Biochemist: The target is large ribosomal subunit protein uL24 from a Planctomycetota bacterium: MHIKNGDEVVVISGNHAGQRGKIVSILKNSDRVLVEGVNLRVKNLRKTQSNPQGGTVEREMPLHISNIALWSDKAGRGVRTRIERSDGKSTRIGIPCGTKFD

The starting nanobody, numbered sequentially along its chain, is: QVQLQESGGGLVQPGGSLRLSCAASGSDFIIIEMGWYRQTPGNQRELVATITSGGRLDYADSLKGRFTISRENAENTVYLQMNSLKPEDTAIYYCKYKVEEEYRPPGRYWGQGTQVTVSS

In silico complex, binder last:
Amino acid sequence: MHIKNGDEVVVISGNHAGQRGKIVSILKNSDRVLVEGVNLRVKNLRKTQSNPQGGTVEREMPLHISNIALWSDKAGRGVRTRIERSDGKSTRIGIPCGTKFD
Amino acid sequence: QVQLQESGGGLVQPGGSLRLSCAASGSDFIIIEMGWYRQTPGNQRELVATITSGGRLDYADSLKGRFTISRENAENTVYLQMNSLKPEDTAIYYCKYKVEEEYRPPGRYWGQGTQVTVSS
Repeated sequence: MHIKNGDEVVVISGNHAGQRGKIVSILKNSDRVLVEGVNLRVKNLRKTQSNPQGGTVEREMPLHISNIALWSDKAGRGVRTRIERSDGKSTRIGIPCGTKFD
Repeated sequence: QVQLQESGGGLVQPGGSLRLSCAASGSDFIIIEMGWYRQTPGNQRELVATITSGGRLDYADSLKGRFTISRENAENTVYLQMNSLKPEDTAIYYCKYKVEEEYRPPGRYWGQGTQVTVSS
């Protein structure tokens, strides 16, 4: 699957299926990605004298690339892609919608 | 390492006003967005207002005109001025900061929540 930061993706399997977001980081060594707003981990903040209320923080945790697909607005769903080469340039093309993904 | 300090909630009569504040402290972070959300029992948190580091504002349509978000850049503090309060504004109000931090993905920080109660 050819992906890059900023691509809009949808989760196609698992507990987060149907959720969409943009790729914010690609973890090539483990075939995982961070997708904005998806697979959030919530951690409680330590209460201290300067912060007696505490609070929480949310951060995205990695998703395996097999669980995502590029989102096509034209198709209204996640799509598979093929590579089309023309004039020395490669373009990702959605199947069957024909959407071009830069 | 970001710590939030919320204040300003409480009990108020209908038609009254309250001002919520939320200060962020800590080191090695850059604020991207600040805002306020509220939650009633059995419901999801809903947007009240946000302000970006560049000054762009967003309000829930039903609250526009009664609630005003503002910030103090030098103090890393966001405020919510709530006027003409109604019983349906009763909720827990949470401040939220979205920040970039050194050596980690951006974090979305939530305060513990501040109760606002509007009743006669």

Structural biologist: All structures and binding outcomes here come from computation, and none is measured.

Biochemist: The first trial mutates the nanobody's CDR3: proline 106 to aspartate, glycine 107 to glutamate, arginine 108 to proline and tyrosine 109 to alanine. What happens?

Structural biologist: It ranks worse, with no reliable pose, so the starting design remains the template, the best so far on which each trial builds. Arg108 forms salt bridges to target Glu58 and Glu60 and a backbone hydrogen bond with Glu58, while Tyr109 lies against target Leu45 and Val57. Proline lacks a backbone NH, alanine covers little surface and the new acids approach glutamates, so any of the four could hurt.

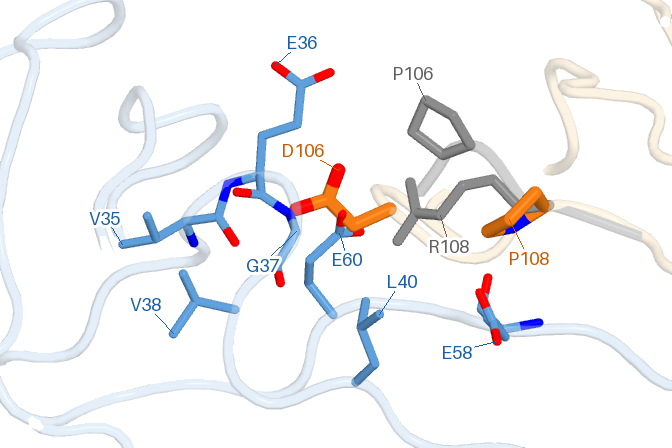
Arginine 108 to proline and proline 106 to aspartate, overlaid on the template's pose near target Glu36, Glu58 and Glu60, with old side chains gray, new ones orange and target residues blue. Only one of the repeated predictions is pictured each time, with dashes for its possible hydrogen bonds; a bond that most other predictions lack is treated as absent in the text.

Biochemist: What about threonine 52 to aspartate, aspartate 58 to glutamate, arginine 104 to glutamate and proline 106 to arginine?

Structural biologist: Predicted binding is essentially unchanged, and the template stays. Glu104 rests against target Arg59, replacing a like-charge pairing, and Arg106 gains a salt bridge to target Glu36, yet no net benefit appears. The two CDR2 positions make no steady contact.

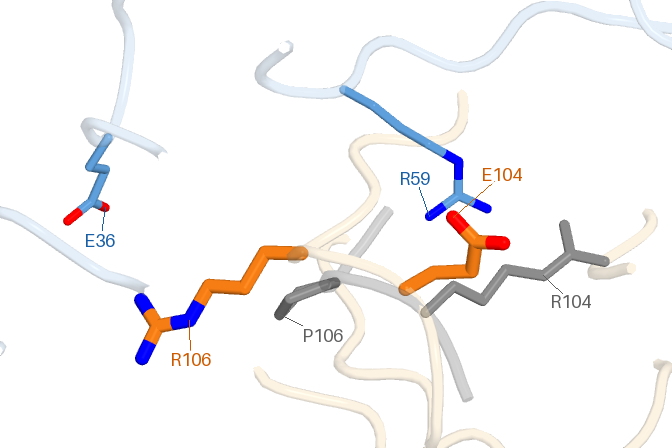
Proline 106 to arginine and arginine 104 to glutamate, with target Glu36 and Arg59.

Biochemist: And arginine 108 to tyrosine?

Structural biologist: This is predicted to bind more tightly and becomes the template. The salt bridges go, but Tyr108 keeps the backbone bond, lays its ring against target Leu40, Glu58 and Glu60, and hydrogen-bonds to Glu60. This patch seems to suit a flat ring with a polar tip. Framework Gln5 also gains contact with target Gln53.

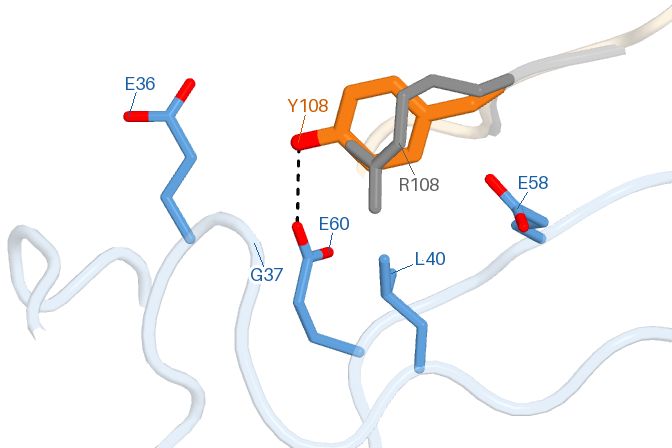
Arginine 108 to tyrosine, with target Leu40, Glu58 and Glu60.

Biochemist: Next come arginine 104 to threonine, proline 105 to valine, and tyrosines 108 and 109 to phenylalanine.

Structural biologist: Predicted binding is greatly reduced, and the pose becomes uncertain. Phenylalanine lacks the hydroxyls with which Tyr108 and Tyr109 can bond to target Glu60 and Arg59, while valine may reshape the loop where Pro105 meets target Leu34. These effects cannot be separated.

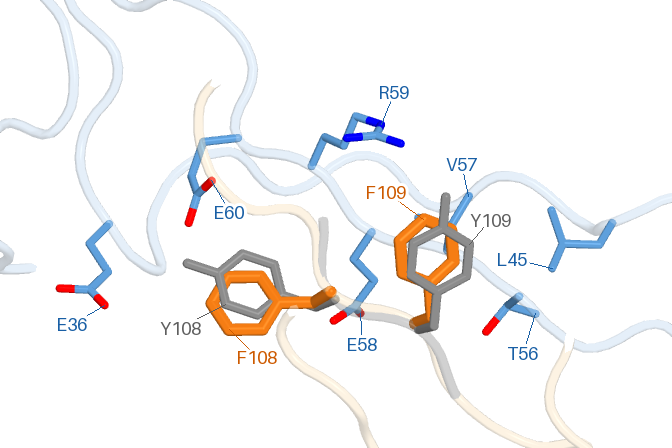
Tyrosines 108 and 109 to phenylalanine, overlaid on the template's pose near target Leu45, Arg59 and Glu60.

Biochemist: How does arginine 104 to aspartate fare alone?

Structural biologist: It ranks far worse and has no dependable pose. Arg104 sits against target Arg59, so an acid might seem a natural fit, and glutamate was tolerated here alongside other mutations. The contacts do not explain the drop.

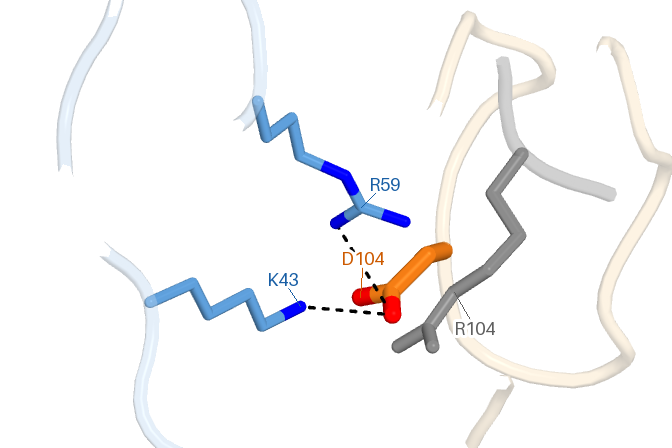
Arginine 104 to aspartate, with target Lys43 and Arg59.

Biochemist: And lysine 98 to threonine with proline 105 to tyrosine?

Structural biologist: The pair is predicted to destabilize the complex severely, leaving its arrangement unclear. Threonine cannot replace Lys98's salt bridge to target Glu36, and tyrosine may be too bulky where Pro105 touches target Leu34. Either could be responsible.

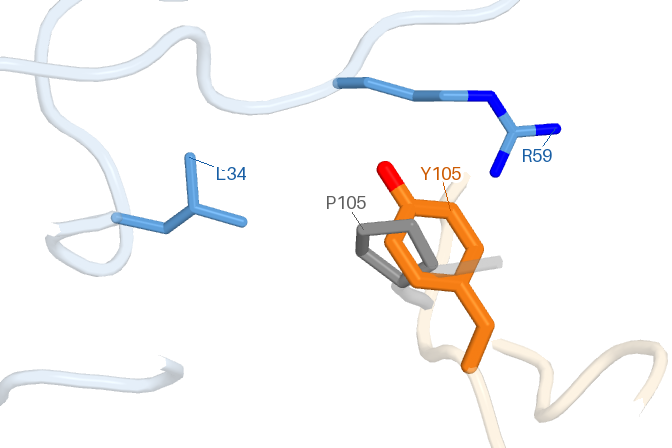
Proline 105 to tyrosine, overlaid on the template's pose near target Leu34 and Arg59.

Biochemist: What of proline 105 to serine, proline 106 to glutamate, tyrosine 108 to arginine and tyrosine 109 to phenylalanine?

Structural biologist: That is far inferior by the score, with no trustworthy pose. It gives up the ring at 108 and the hydroxyl at 109, and puts an acid near target Glu60. Losing both prolines may also loosen the loop.

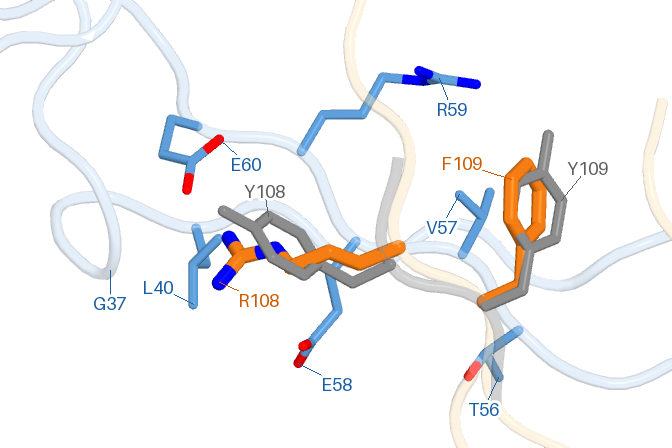
Tyrosine 108 to arginine and tyrosine 109 to phenylalanine, overlaid on the template's pose near target Leu40, Val57 and Arg59.

Biochemist: Now glutamate 101 to phenylalanine, proline 106 to threonine, tyrosine 108 to histidine and tyrosine 109 to arginine?

Structural biologist: Predicted binding is reduced, and the placement is unreliable. Glu101's salt bridge to target Arg59 is removed, and Arg109 would bring positive charge near that same arginine and the nonpolar Leu45 and Val57. Both are plausible costs, though neither is isolated.

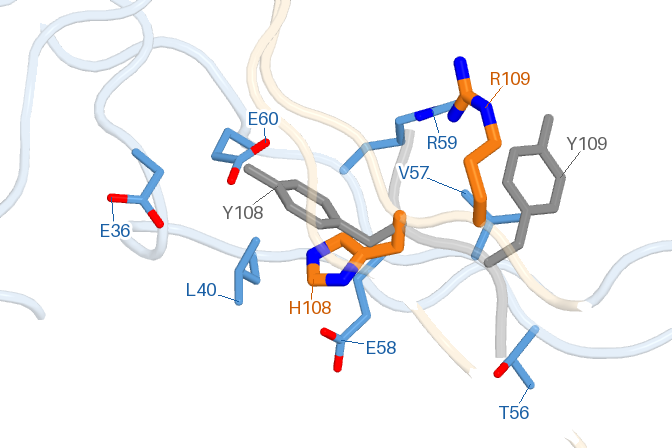
Tyrosine 108 to histidine and tyrosine 109 to arginine, with target Leu40, Val57 and Arg59.

Biochemist: What does tyrosine 108 to tryptophan do?

Structural biologist: It is predicted to bind much more weakly, without a settled pose. Aromatic character alone seems insufficient: the wider ring may fit poorly among target Leu40, Glu58 and Glu60, and it lacks tyrosine's hydroxyl.

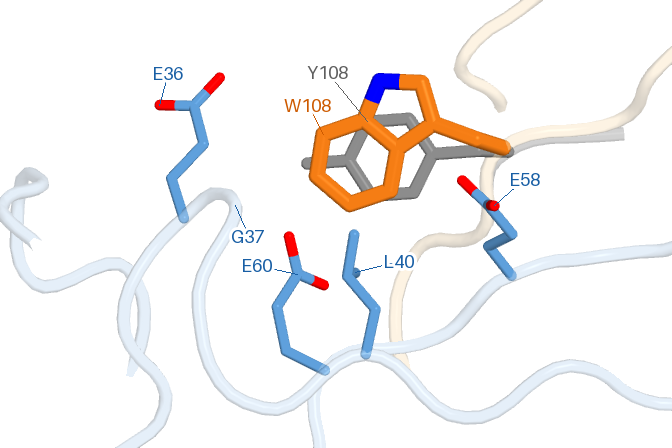
Tyrosine 108 to tryptophan, with target Leu40, Glu58 and Glu60.

Biochemist: And tyrosine 103 to asparagine with glycine 107 to alanine?

Structural biologist: Predicted binding is improved, and both enter the template. Gly107 only grazes the target, whereas alanine's methyl rests on target Arg59 and may steady the backbone. Position 103 has no steady contact before or after, though an indirect contribution is possible. The gain comes despite Tyr109 losing its hydrogen bond to Arg59.

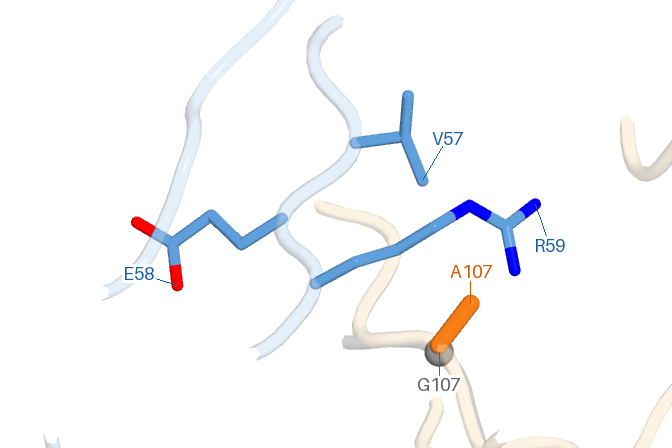
Glycine 107 to alanine, with target Val57, Glu58 and Arg59.

Biochemist: Then proline 106 to isoleucine with tyrosine 108 to arginine?

Structural biologist: It ranks about the same, so the template stands. Arg108 keeps the backbone bond to target Glu58 and forms salt bridges to Glu36 and Glu60. Ile106 contacts target Glu36, and Pro105 reaches target Val24 and Ser25, perhaps offsetting the lost ring.

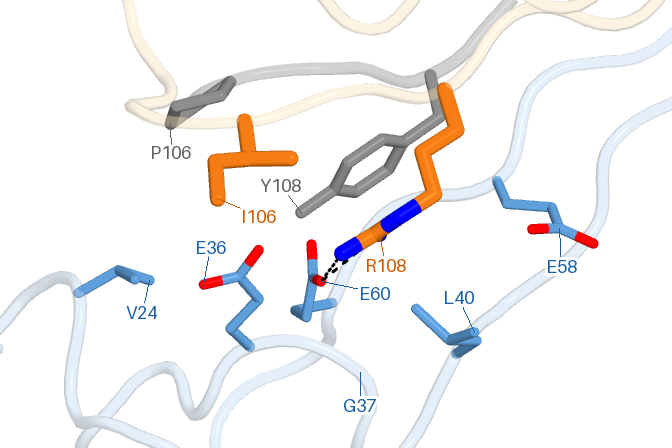
Tyrosine 108 to arginine and proline 106 to isoleucine, with target Val24, Glu36 and Glu60.

Biochemist: What about alanine 107 to glycine with tyrosine 108 to arginine?

Structural biologist: This ranks far worse. The original salt bridges and Tyr109's hydrogen bond return, but the methyl against target Arg59 and the ring against target Leu40 are gone. Only Asn103 now differs from the start, which suggests that it cannot sustain the gains alone.

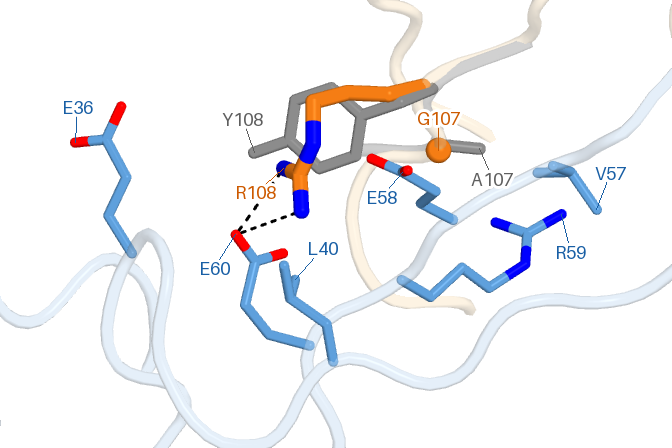
Tyrosine 108 to arginine and alanine 107 to glycine, with target Leu40, Glu58, Arg59 and Glu60.

Biochemist: And lysine 98 to histidine with alanine 107 to glycine?

Structural biologist: Predicted binding is sharply reduced, and no convincing pose emerges. Histidine, shorter and mostly neutral, probably cannot maintain the salt bridge to target Glu36. The methyl against target Arg59 goes too, so lysine's share is uncertain.

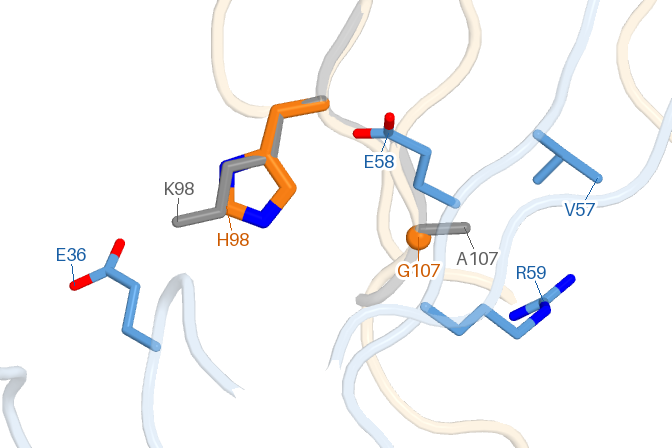
Lysine 98 to histidine and alanine 107 to glycine, overlaid on the template's pose near target Glu36 and Arg59.

Biochemist: Next are isoleucine 32 to lysine, methionine 34 to glutamate, arginine 104 to glycine and proline 106 to phenylalanine.

Structural biologist: Together they are predicted to stabilize the complex, and all four join the template. Phe106 lies against target Val24 and Glu36, where proline scarcely reached the target at all. Gly104 removes the positive charge beside target Arg59. Either may help, and the two CDR1 mutations make no steady contact.

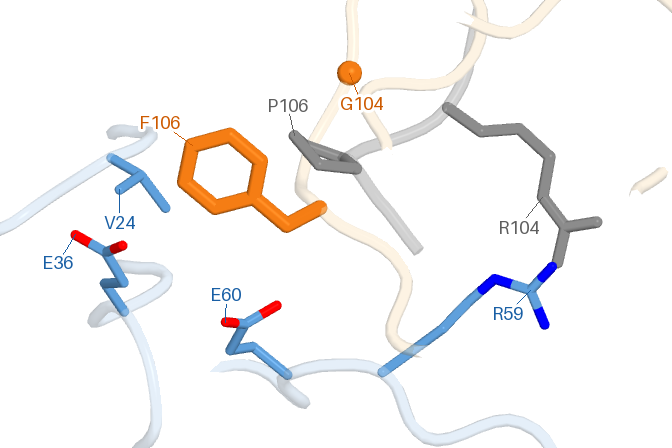
Proline 106 to phenylalanine and arginine 104 to glycine, with target Val24, Glu36 and Arg59.

Biochemist: What about threonine 52 to aspartate by itself?

Structural biologist: Predicted binding is about unchanged, so it is not kept. Neither side chain at this CDR2 position engages the target.

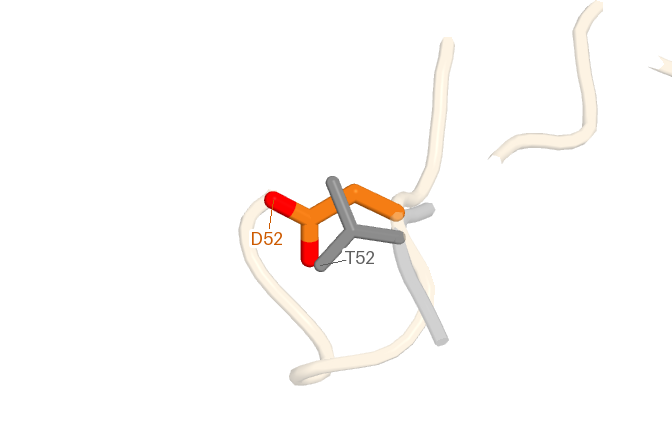
Threonine 52 to aspartate, with no target residue close enough to draw.

Biochemist: And leucine 57 to isoleucine?

Structural biologist: It ranks level with the template, which stays. This conservative CDR2 swap also lies away from the interface.

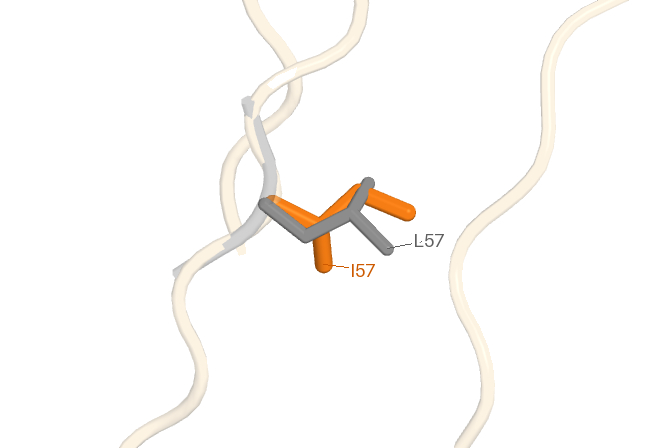
Leucine 57 to isoleucine, with no target residue close enough to draw.

Biochemist: How about phenylalanine 106 to proline with alanine 107 to serine?

Structural biologist: It is inferior by the score. Ser107 hydrogen-bonds to target Arg59, but proline loses the ring's contact with target Val24 and Glu36. The new bond apparently does not repay the lost packing.

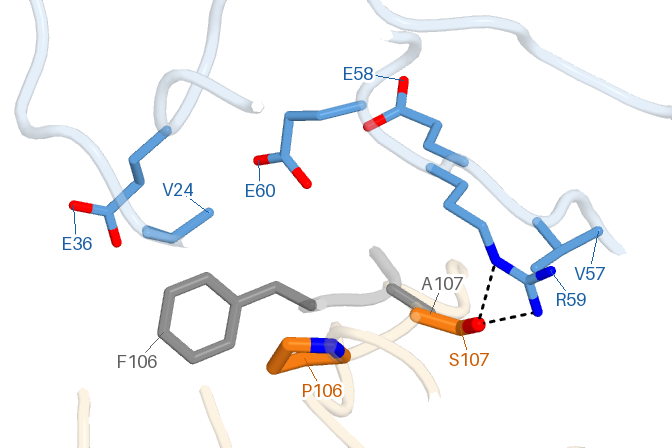
Phenylalanine 106 to proline and alanine 107 to serine, with target Val24, Glu36 and Arg59.

Biochemist: And threonine 52 to aspartate, arginine 56 to lysine, aspartate 58 to glutamate and proline 105 to glycine?

Structural biologist: This is predicted to bind more tightly and becomes the template. Gly105 only brushes target Leu34, but Asn103 now rests against it and makes a backbone hydrogen bond to target Ser25. Phe106 leaves target Val24 and gains a backbone bond to Glu60. Glycine's flexibility may let the loop resettle, although it is not isolated from the CDR2 mutations, which make no steady contact.

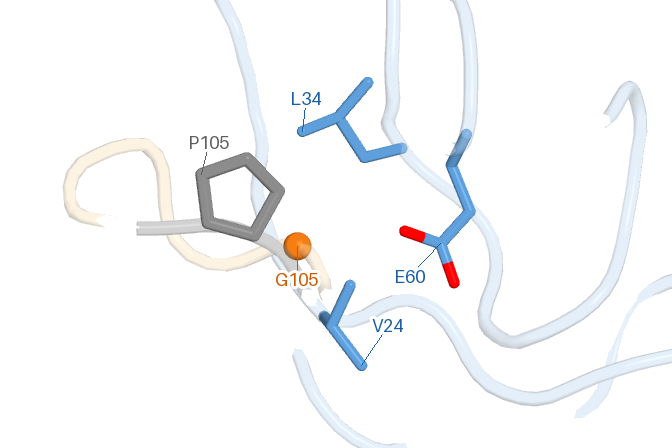
Proline 105 to glycine, with target Val24, Leu34 and Glu60.

Biochemist: Which design is best overall?

Structural biologist: That last template, which ranks far better than the start and has a confidently predicted interface: QVQLQESGGGLVQPGGSLRLSCAASGSDFIIKEEGWYRQTPGNQRELVATIDSGGKLEYADSLKGRFTISRENAENTVYLQMNSLKPEDTAIYYCKYKVEEENGGFAYYWGQGTQVTVSS

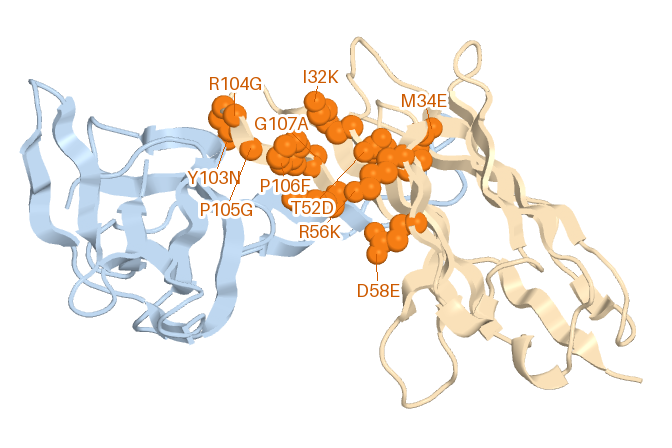
The final complex, with the target pale blue, the nanobody pale orange and side chains that differ from the start as orange spheres.

Biochemist: So what does this target want from a binder?

Structural biologist: The predictions favor a CDR3 running along the target's strand from Thr56 to Glu60, held by backbone bonds from Tyr108 and framework Trp110, with framework Gln3, Gln5, Glu6 and Gln112 meeting target Asn51 and Gln53. Tyrosine is best supported at 108, covering target Leu40 and bonding to Glu60. The favored design also keeps Tyr109 over target Leu45 and Val57, Lys98 paired with target Glu36 and Glu101 paired with target Arg59.

From mutations made in groups, the predictions lean toward a large hydrophobic side chain at 106, alanine at 107, and glycines at 104 and 105 following Asn103. They disfavor tryptophan at 108, aspartate at 104, and combinations that remove Lys98, Glu101 or Tyr109. Extra salt bridges bring no dependable gain, and the lone CDR2 mutations make little difference.